The target is a PF09969 family protein from Leptospira, or possibly one domain of it.

Target sequence: MGKKIWTLREAKEVLPTIIEITSEYYEKCSVLAKELRASIYPENVMETKEAEIADLVQSWSGQMLALGLDVKGLWLVDFDHGKGYYCWTWGEDDVMYEHGYNDGFRSRKLIEKPSEDSDDGNQ

Starting nanobody (VHH) binder, numbered sequentially along the chain: QVQLQESGGGLVQAGGSLRLSCAASGSLNIFMSVGWYRQAPGKQREFVAISYGESPDYAGSVKGRFTISRDNAKNTVYLQMNSLEPEDTAVYYCNVDSILGDYWGQGTQVTVSA

The predicted pose of the binder on its target:
Amino acid sequence: MGKKIWTLREAKEVLPTIIEITSEYYEKCSVLAKELRASIYPENVMETKEAEIADLVQSWSGQMLALGLDVKGLWLVDFDHGKGYYCWTWGEDDVMYEHGYNDGFRSRKLIEKPSEDSDDGNQ
Amino acid sequence: QVQLQESGGGLVQAGGSLRLSCAASGSLNIFMSVGWYRQAPGKQREFVAISYGESPDYAGSVKGRFTISRDNAKNTVYLQMNSLEPEDTAVYYCNVDSILGDYWGQGTQVTVSA
């Protein structure tokens, strides 16, 4: 069965859920990263904490995939809209950017006003 | 902690090819941004290529000629450089950006003679 194709409206409607989930993982990872940067543990304990971060990131990625998103990097997801991707990363409060299938995050552009062919409409 | 060591640089004539390798001391995964940058004498370090998971981006001057890839099982990042030009002469640096920090290698010299 084919992969989910997103409208801009659908992407904007699910974004609060994406933000909530990502916020929880971001905070947990930030605490662990701060502990590791403080270098207060033996090497074997530090390796265990690094593995904990990897497990958290894997779990976050699994939840994004379950929502029908493409995970393109840490805290970065794409919404396949059939002609390219809408693009969101942690810290952005709206779905504002898009890029082509052969482009990446660095080449993304601000979403232009929807055409009359779009059903997602600018509500 | 991630330590990075580049290899594969050298002297090559214009039109030739080189493959740079970057060995990482720690595990690499798709959630780490991996990239290549370069610095020619007297110039600022400039972006060459970056991979966000599976979606690479390239500087315009190298697009179509250079290919970034990685093998996470081998903890290695690659830069295949084809159709080399004298203007590609620089020290090439491997970069890994992760939640724990931004890591750089020591660089490998690439010299392209006319």

All structures and effects on binding described here are computed, not measured.

## Mutant 1: M32K/D57E

As a variant of the starting design, M32K/D57E is predicted to be a stronger binder. In CDR1, M32 has no steady contact, whereas K32 lies against target L74. In CDR2, D57 already hydrogen-bonds to the backbone of target G104 and R106. E57 bonds instead to the backbone of target F105, R106 and S107, and to the S107 side chain. These residues begin a helical stretch, where exposed amides typically welcome a carboxylate.

The pose also shifts: binder I30 gains target I53 and A54, while binder F31 leaves target V57. Neither mutation can be credited alone, and the pair becomes the reference, the design to which later mutations are added.

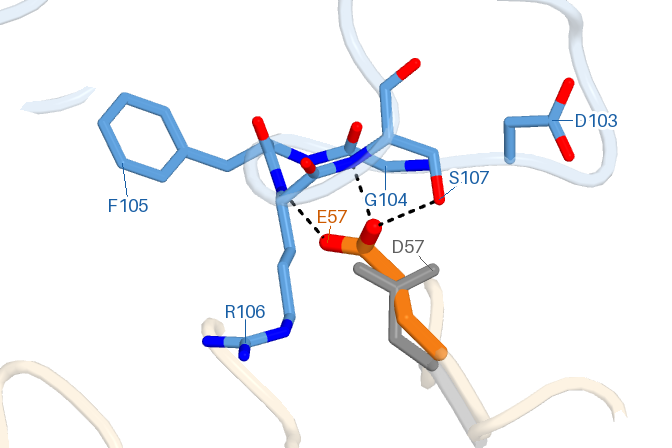
D57E with target D103 through S107, showing the old side chain in gray, the new one in orange and the target in blue. Only one of the repeated predictions is pictured each time, with dashes for its possible hydrogen bonds; the text counts only contacts that most of the models share.

## Mutant 2: N29V

Predicted binding after N29V is essentially unchanged. Neither asparagine nor valine at this CDR1 position touches the target steadily, so the added hydrophobicity appears to have no partner. The reference stays as it is.

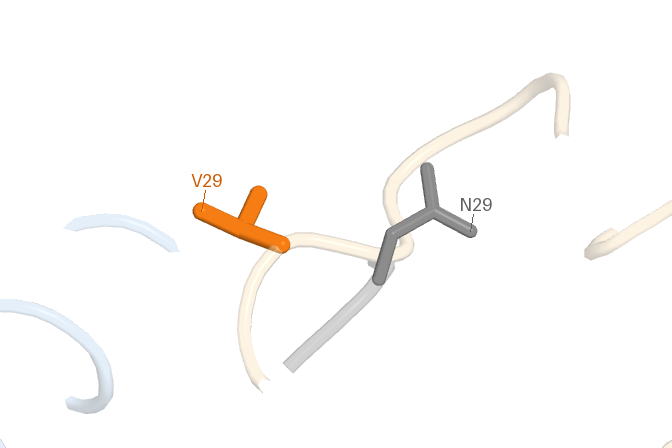
N29V, with no target residue close enough to be drawn.

## Mutant 3: I30K/L100F

Carrying I30K/L100F, the binder is predicted to bind far worse than the reference, and it is set aside. Binder I30 rests on target I53 and A54, and L100 in CDR3 on target A33 and L36, all helical and nonpolar. The mutant has no reliable pose. A charge against the first patch or a broad ring against the second could be responsible.

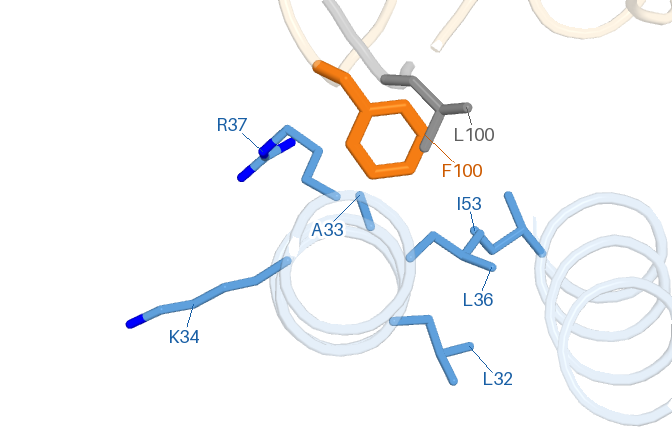
L100F laid onto the reference pose, with target L32, A33, K34, L36, R37 and I53.

## Mutant 4: Y52E

Were the binder to take on Y52E, the expected result would be a large loss of binding. Y52 in CDR2 packs against target L76 and F105, and with glutamate the binder cannot be placed confidently. Replacing an aromatic ring with a charge probably deprives these hydrophobic residues of their partner. Y52 is retained.

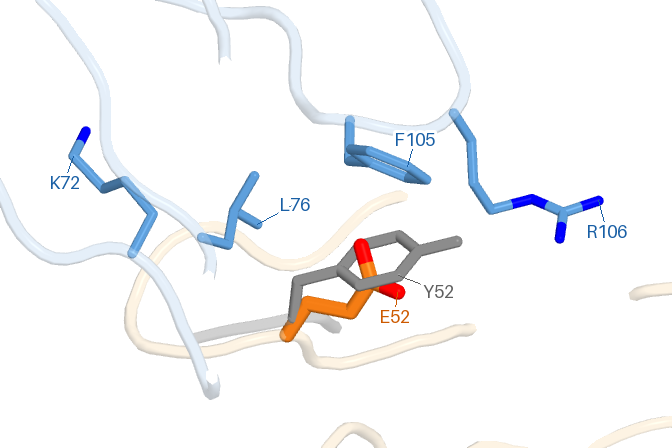
Y52E with target K72, L76, F105 and R106.

## Mutant 5: L100I

The modelled complex with L100I is likely no different in strength from the reference. Isoleucine covers target A33 and L36 just as leucine does, which suggests that this patch accepts either branching pattern in an aliphatic side chain of this size. L100 stays.

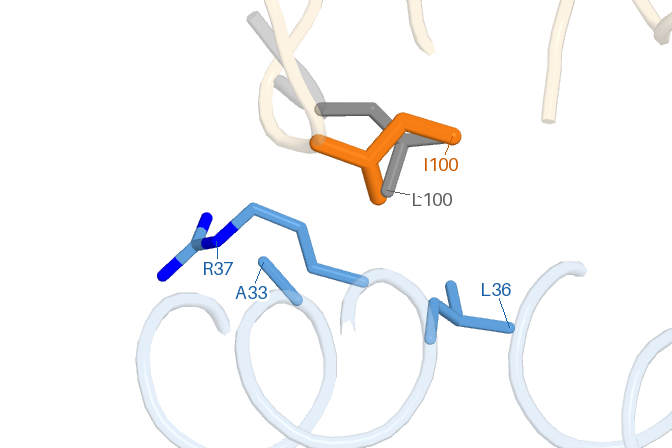
L100I with target A33, L36 and R37.

## Mutant 6: N29V/I50F

As a variant of the reference, N29V/I50F is a stronger binder in the prediction. Binder position 29 still has no steady contact. In CDR2, I50 only grazes target R106, but F50 packs against it, and an aromatic face is a good partner for arginine. Binder Y52 gains a hydrogen bond to the backbone of target L74, while binder I30 loses target A54.

Since N29V alone is neutral, I50F probably supplies the gain, although the two may cooperate. Both enter the reference.

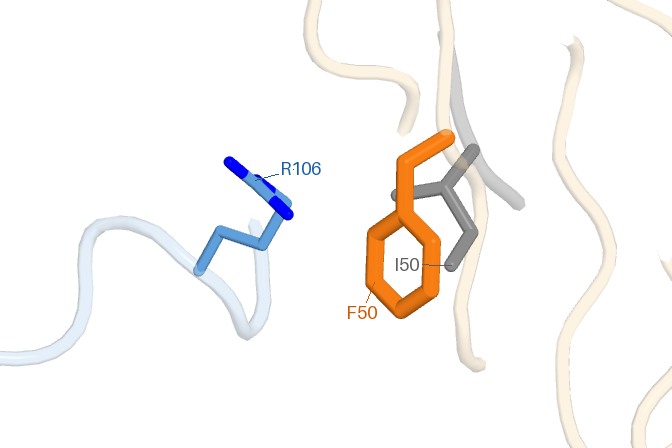
I50F with target R106.

## Mutant 7: G53V/L100Y

Predicted binding after G53V/L100Y is sharply reduced, and no dependable pose emerges. G53 in CDR2 skims target K72 and G73, so a branched side chain could crowd them or strain the binder's loop. Y100 puts a large ring where leucine meets target A33 and L36. Either could be the cause, and neither is kept.

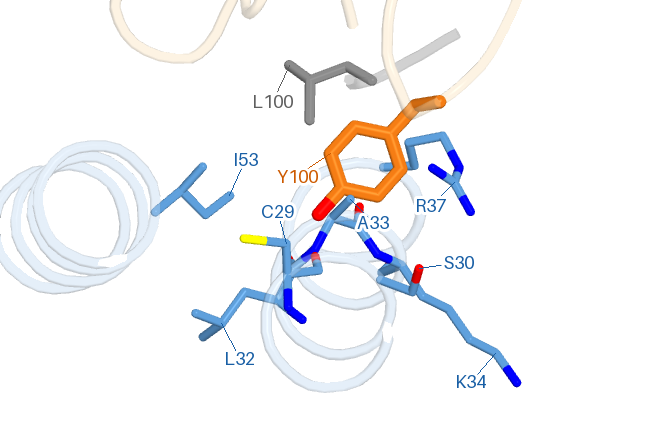
L100Y laid onto the reference pose, with target C29, S30, L32, A33, K34, R37 and I53.

## Mutant 8: L28I/G53L

Carrying L28I/G53L, the binder is expected to bind far worse than the reference. L28 in CDR1 lies against target E50 and hydrogen-bonds to it through its own backbone, an arrangement that isoleucine's branching might disturb. L53 again adds bulk beside target K72 and G73. With no trustworthy pose, the effects cannot be separated, and both mutations are dropped.

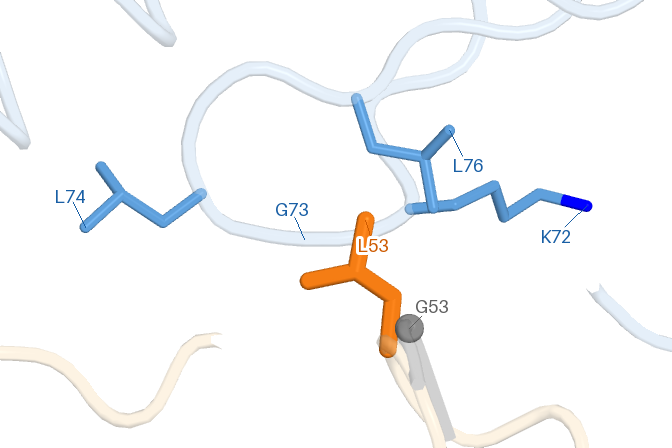
G53L laid onto the reference pose, with target K72, G73, L74 and L76.

## Mutant 9: I30M/Y52F

With I30M/Y52F, the predicted result is a large loss of binding, with no confident placement of the binder. Both changes look conservative. However, F52 lacks the hydroxyl with which tyrosine can bond to the backbone of target L74, and M30 puts a more flexible chain where isoleucine meets target I53. Their shares in the loss are unknown, and the reference stands.

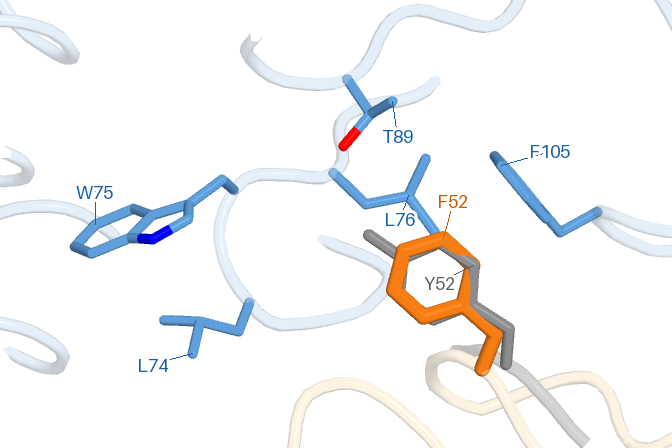
Y52F with target L74, W75, L76, T89 and F105.

## Mutant 10: F31I

The modelled complex with F31I is likely much tighter than with the reference. Direct contacts do not explain this, since neither residue at this CDR1 position touches the target steadily. Elsewhere, binder I30 gains target L74 and binder F50 gains target F105. The smaller side chain may let the loops settle more closely onto the target. F31I is carried forward.

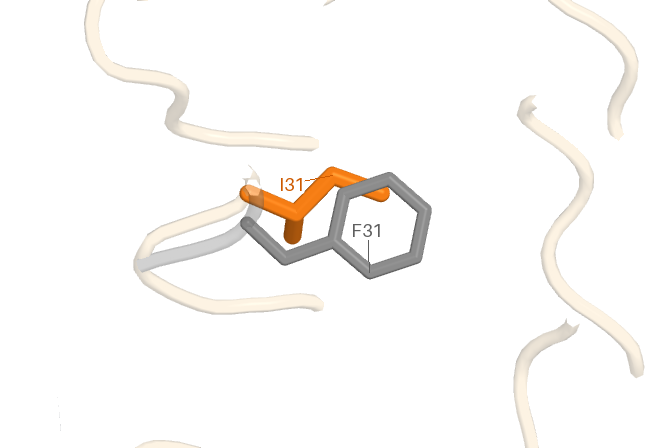
F31I, with no target residue close enough to be drawn.

## Mutant 11: S55I/E57D

As a variant of the reference, S55I/E57D is predicted to bind more strongly. S55 in CDR2 only brushes target D103 and G104, whereas I55 lies along the loop from N102 to G104. The restored D57 keeps all of glutamate's contacts, including the hydrogen bonds to target F105 through S107. The added packing is a plausible source of the gain, but the shorter acid may also contribute. This mutant becomes the reference.

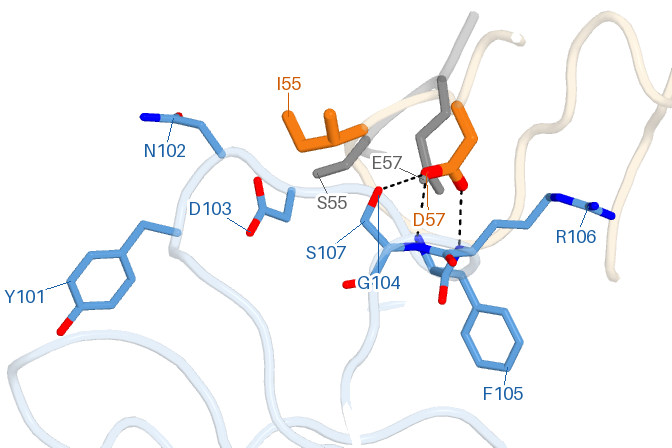
S55I and E57D with target Y101 through S107.

## Mutant 12: Y52L

Predicted binding after Y52L is reduced. Leucine preserves the packing on target L76 and F105, but loses tyrosine's hydrogen bonds to target T89 and the L74 backbone. Hydrophobic bulk seems sufficient to hold the pose here, with tyrosine's ring and hydroxyl adding strength. Y52 stays.

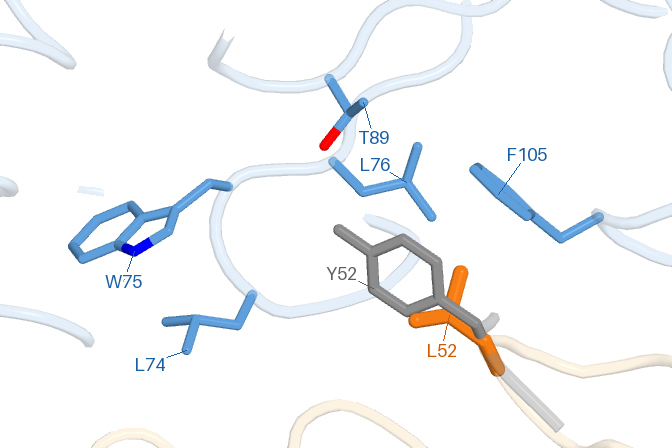
Y52L with target L74, W75, L76, T89 and F105.

## Mutant 13: G53L/L100P

Carrying G53L/L100P, the binder is computed to bind far worse and has no settled pose. Binder G53 now lightly touches target K72 and L76, where leucine may fit poorly. Binder L100 both packs on target A33 and L36 and bonds through its backbone to target R37. Proline would shorten that side chain and constrain the backbone. Either change could explain the loss, and neither is adopted.

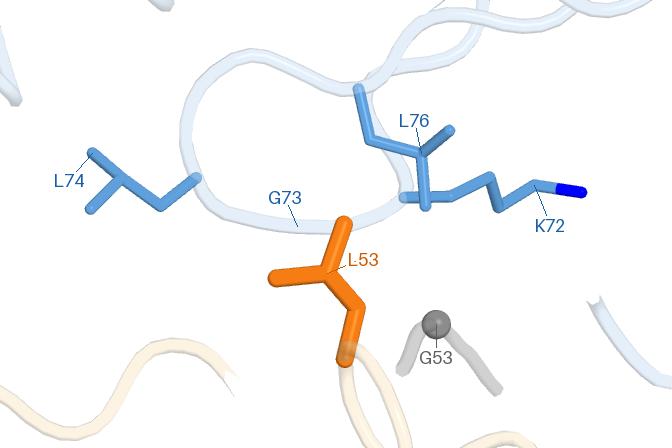
G53L laid onto the reference pose, with target K72, G73, L74 and L76.

## Mutant 14: V29N/F50I

Were the binder to revert through V29N/F50I, the expected result would be a large loss of binding. In the current reference, V29 packs against target E50 and I53, which N29 hardly reaches. I50 keeps target R106 but loses F105, and binder Y52 loses its contacts with target L74, L76 and T89.

F50 may therefore help seat Y52, and the once neutral V29 may now matter, although the double reversion isolates neither. Both remain in the reference.

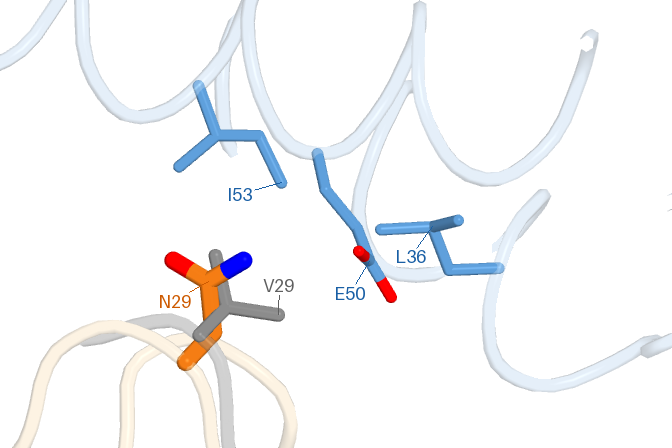
V29N with target L36, E50 and I53.

## Mutant 15: G53R/I55V

The modelled complex with G53R/I55V is likely looser than with the reference. Unlike glycine, R53 reaches well across the target, forming a salt bridge with D78, packing on H99 and F105, and bonding to the D103 backbone. V55 keeps isoleucine's contacts with target N102 through G104, and binder Y52 gains target G73.

A long side chain can thus be accommodated at binder position 53, but its charge lies close to target K72. That repulsion, loss of glycine's flexibility or the smaller V55 may outweigh the new contacts. The reference is unchanged.

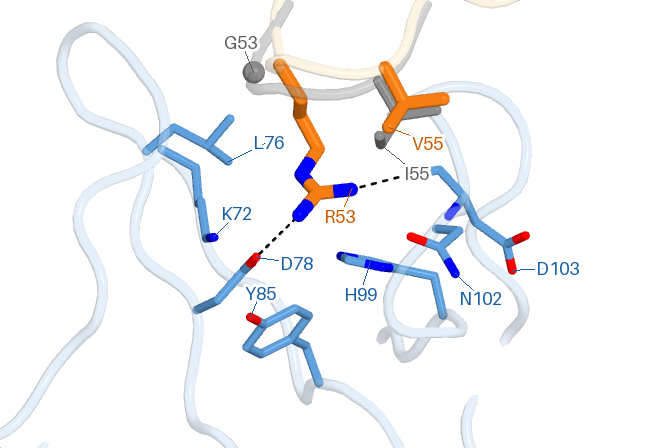
G53R and I55V with target K72, L76, D78, Y85, H99, N102 and D103.

## Mutant 16: D57Q

As a variant of the reference, D57Q is a weaker binder in the prediction. Glutamine still packs on target G104 and R106 and bonds to the R106 backbone, but the bonds to target F105 and S107 disappear. Binder F50 also loses target F105. Since both aspartate and glutamate can make the fuller network, the carboxylate appears to matter more than chain length. D57 is retained.

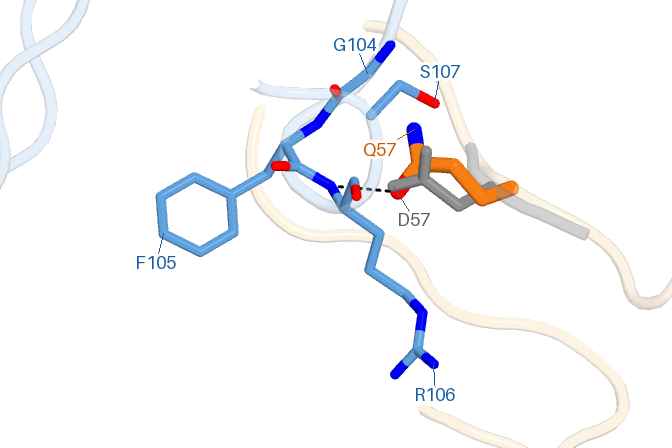
D57Q with target G104, F105, R106 and S107.

## Mutant 17: S27N

Predicted binding after S27N is about the same. S27 in CDR1 makes only glancing contact with target E50, while N27 packs against it and forms a hydrogen bond. That bond may do little more than replace bonds to water. The mutation is not kept.

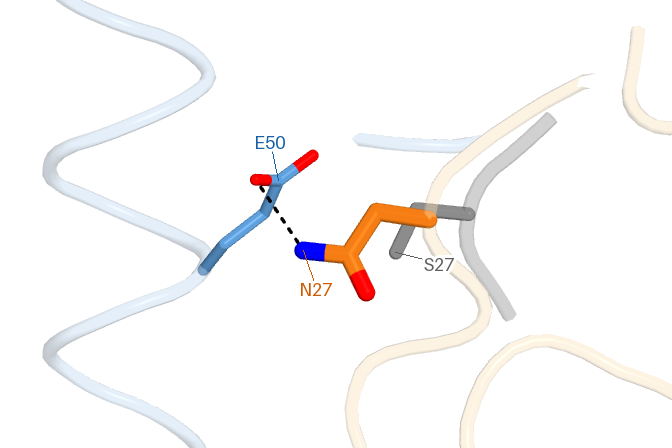
S27N with target E50.

## The design and its target

The best design is mutant 11, which differs from the start by N29V/F31I/M32K/I50F/S55I. It has a confidently modelled interface and is predicted to bind far better than the starting design.

Final sequence: QVQLQESGGGLVQAGGSLRLSCAASGSLVIIKSVGWYRQAPGKQREFVAFSYGEIPDYAGSVKGRFTISRDNAKNTVYLQMNSLEPEDTAVYYCNVDSILGDYWGQGTQVTVSA

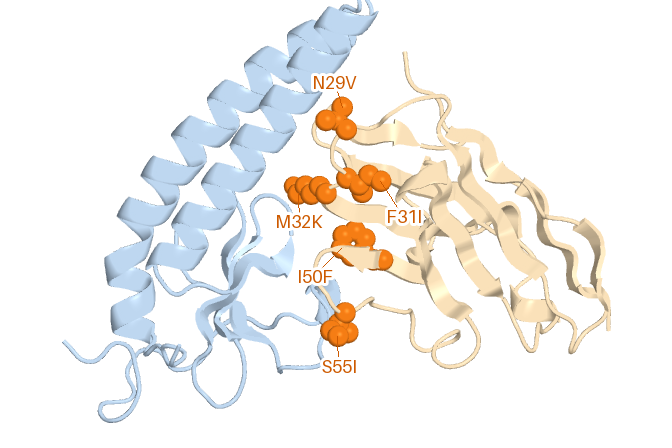
The whole final complex, with the target in pale blue, the binder in pale orange and the side chains that differ from the start as orange spheres.

The predictions favor aliphatic side chains against the target's helical face and nearby L74. Binder V29 meets target E50 and I53, binder I30 meets V57 and L74, and binder I99 meets C29, I53 and L74. Leucine or isoleucine at binder position 100 covers target A33 and L36. Binder K32 also rests on target L74, and isoleucine is preferred to phenylalanine at position 31, apparently indirectly.

Around target F105 and R106, the predictions favor aromatics and an acid. Binder F50 contacts both, framework F47 adds packing on R106, and Y52 combines packing on target L76 and F105 with hydrogen bonds to L74 and T89. A carboxylate at binder position 57 engages target F105 through S107. Alongside, binder I55 covers the target's N102 to G104 loop, and binder E54 forms a salt bridge with target K72.

The predictions argue most directly against glutamate or leucine at binder position 52 and glutamine at 57. Replacing G53 or I30, or putting an aromatic or proline at 100, also accompanies predicted losses every time, though always alongside a second mutation.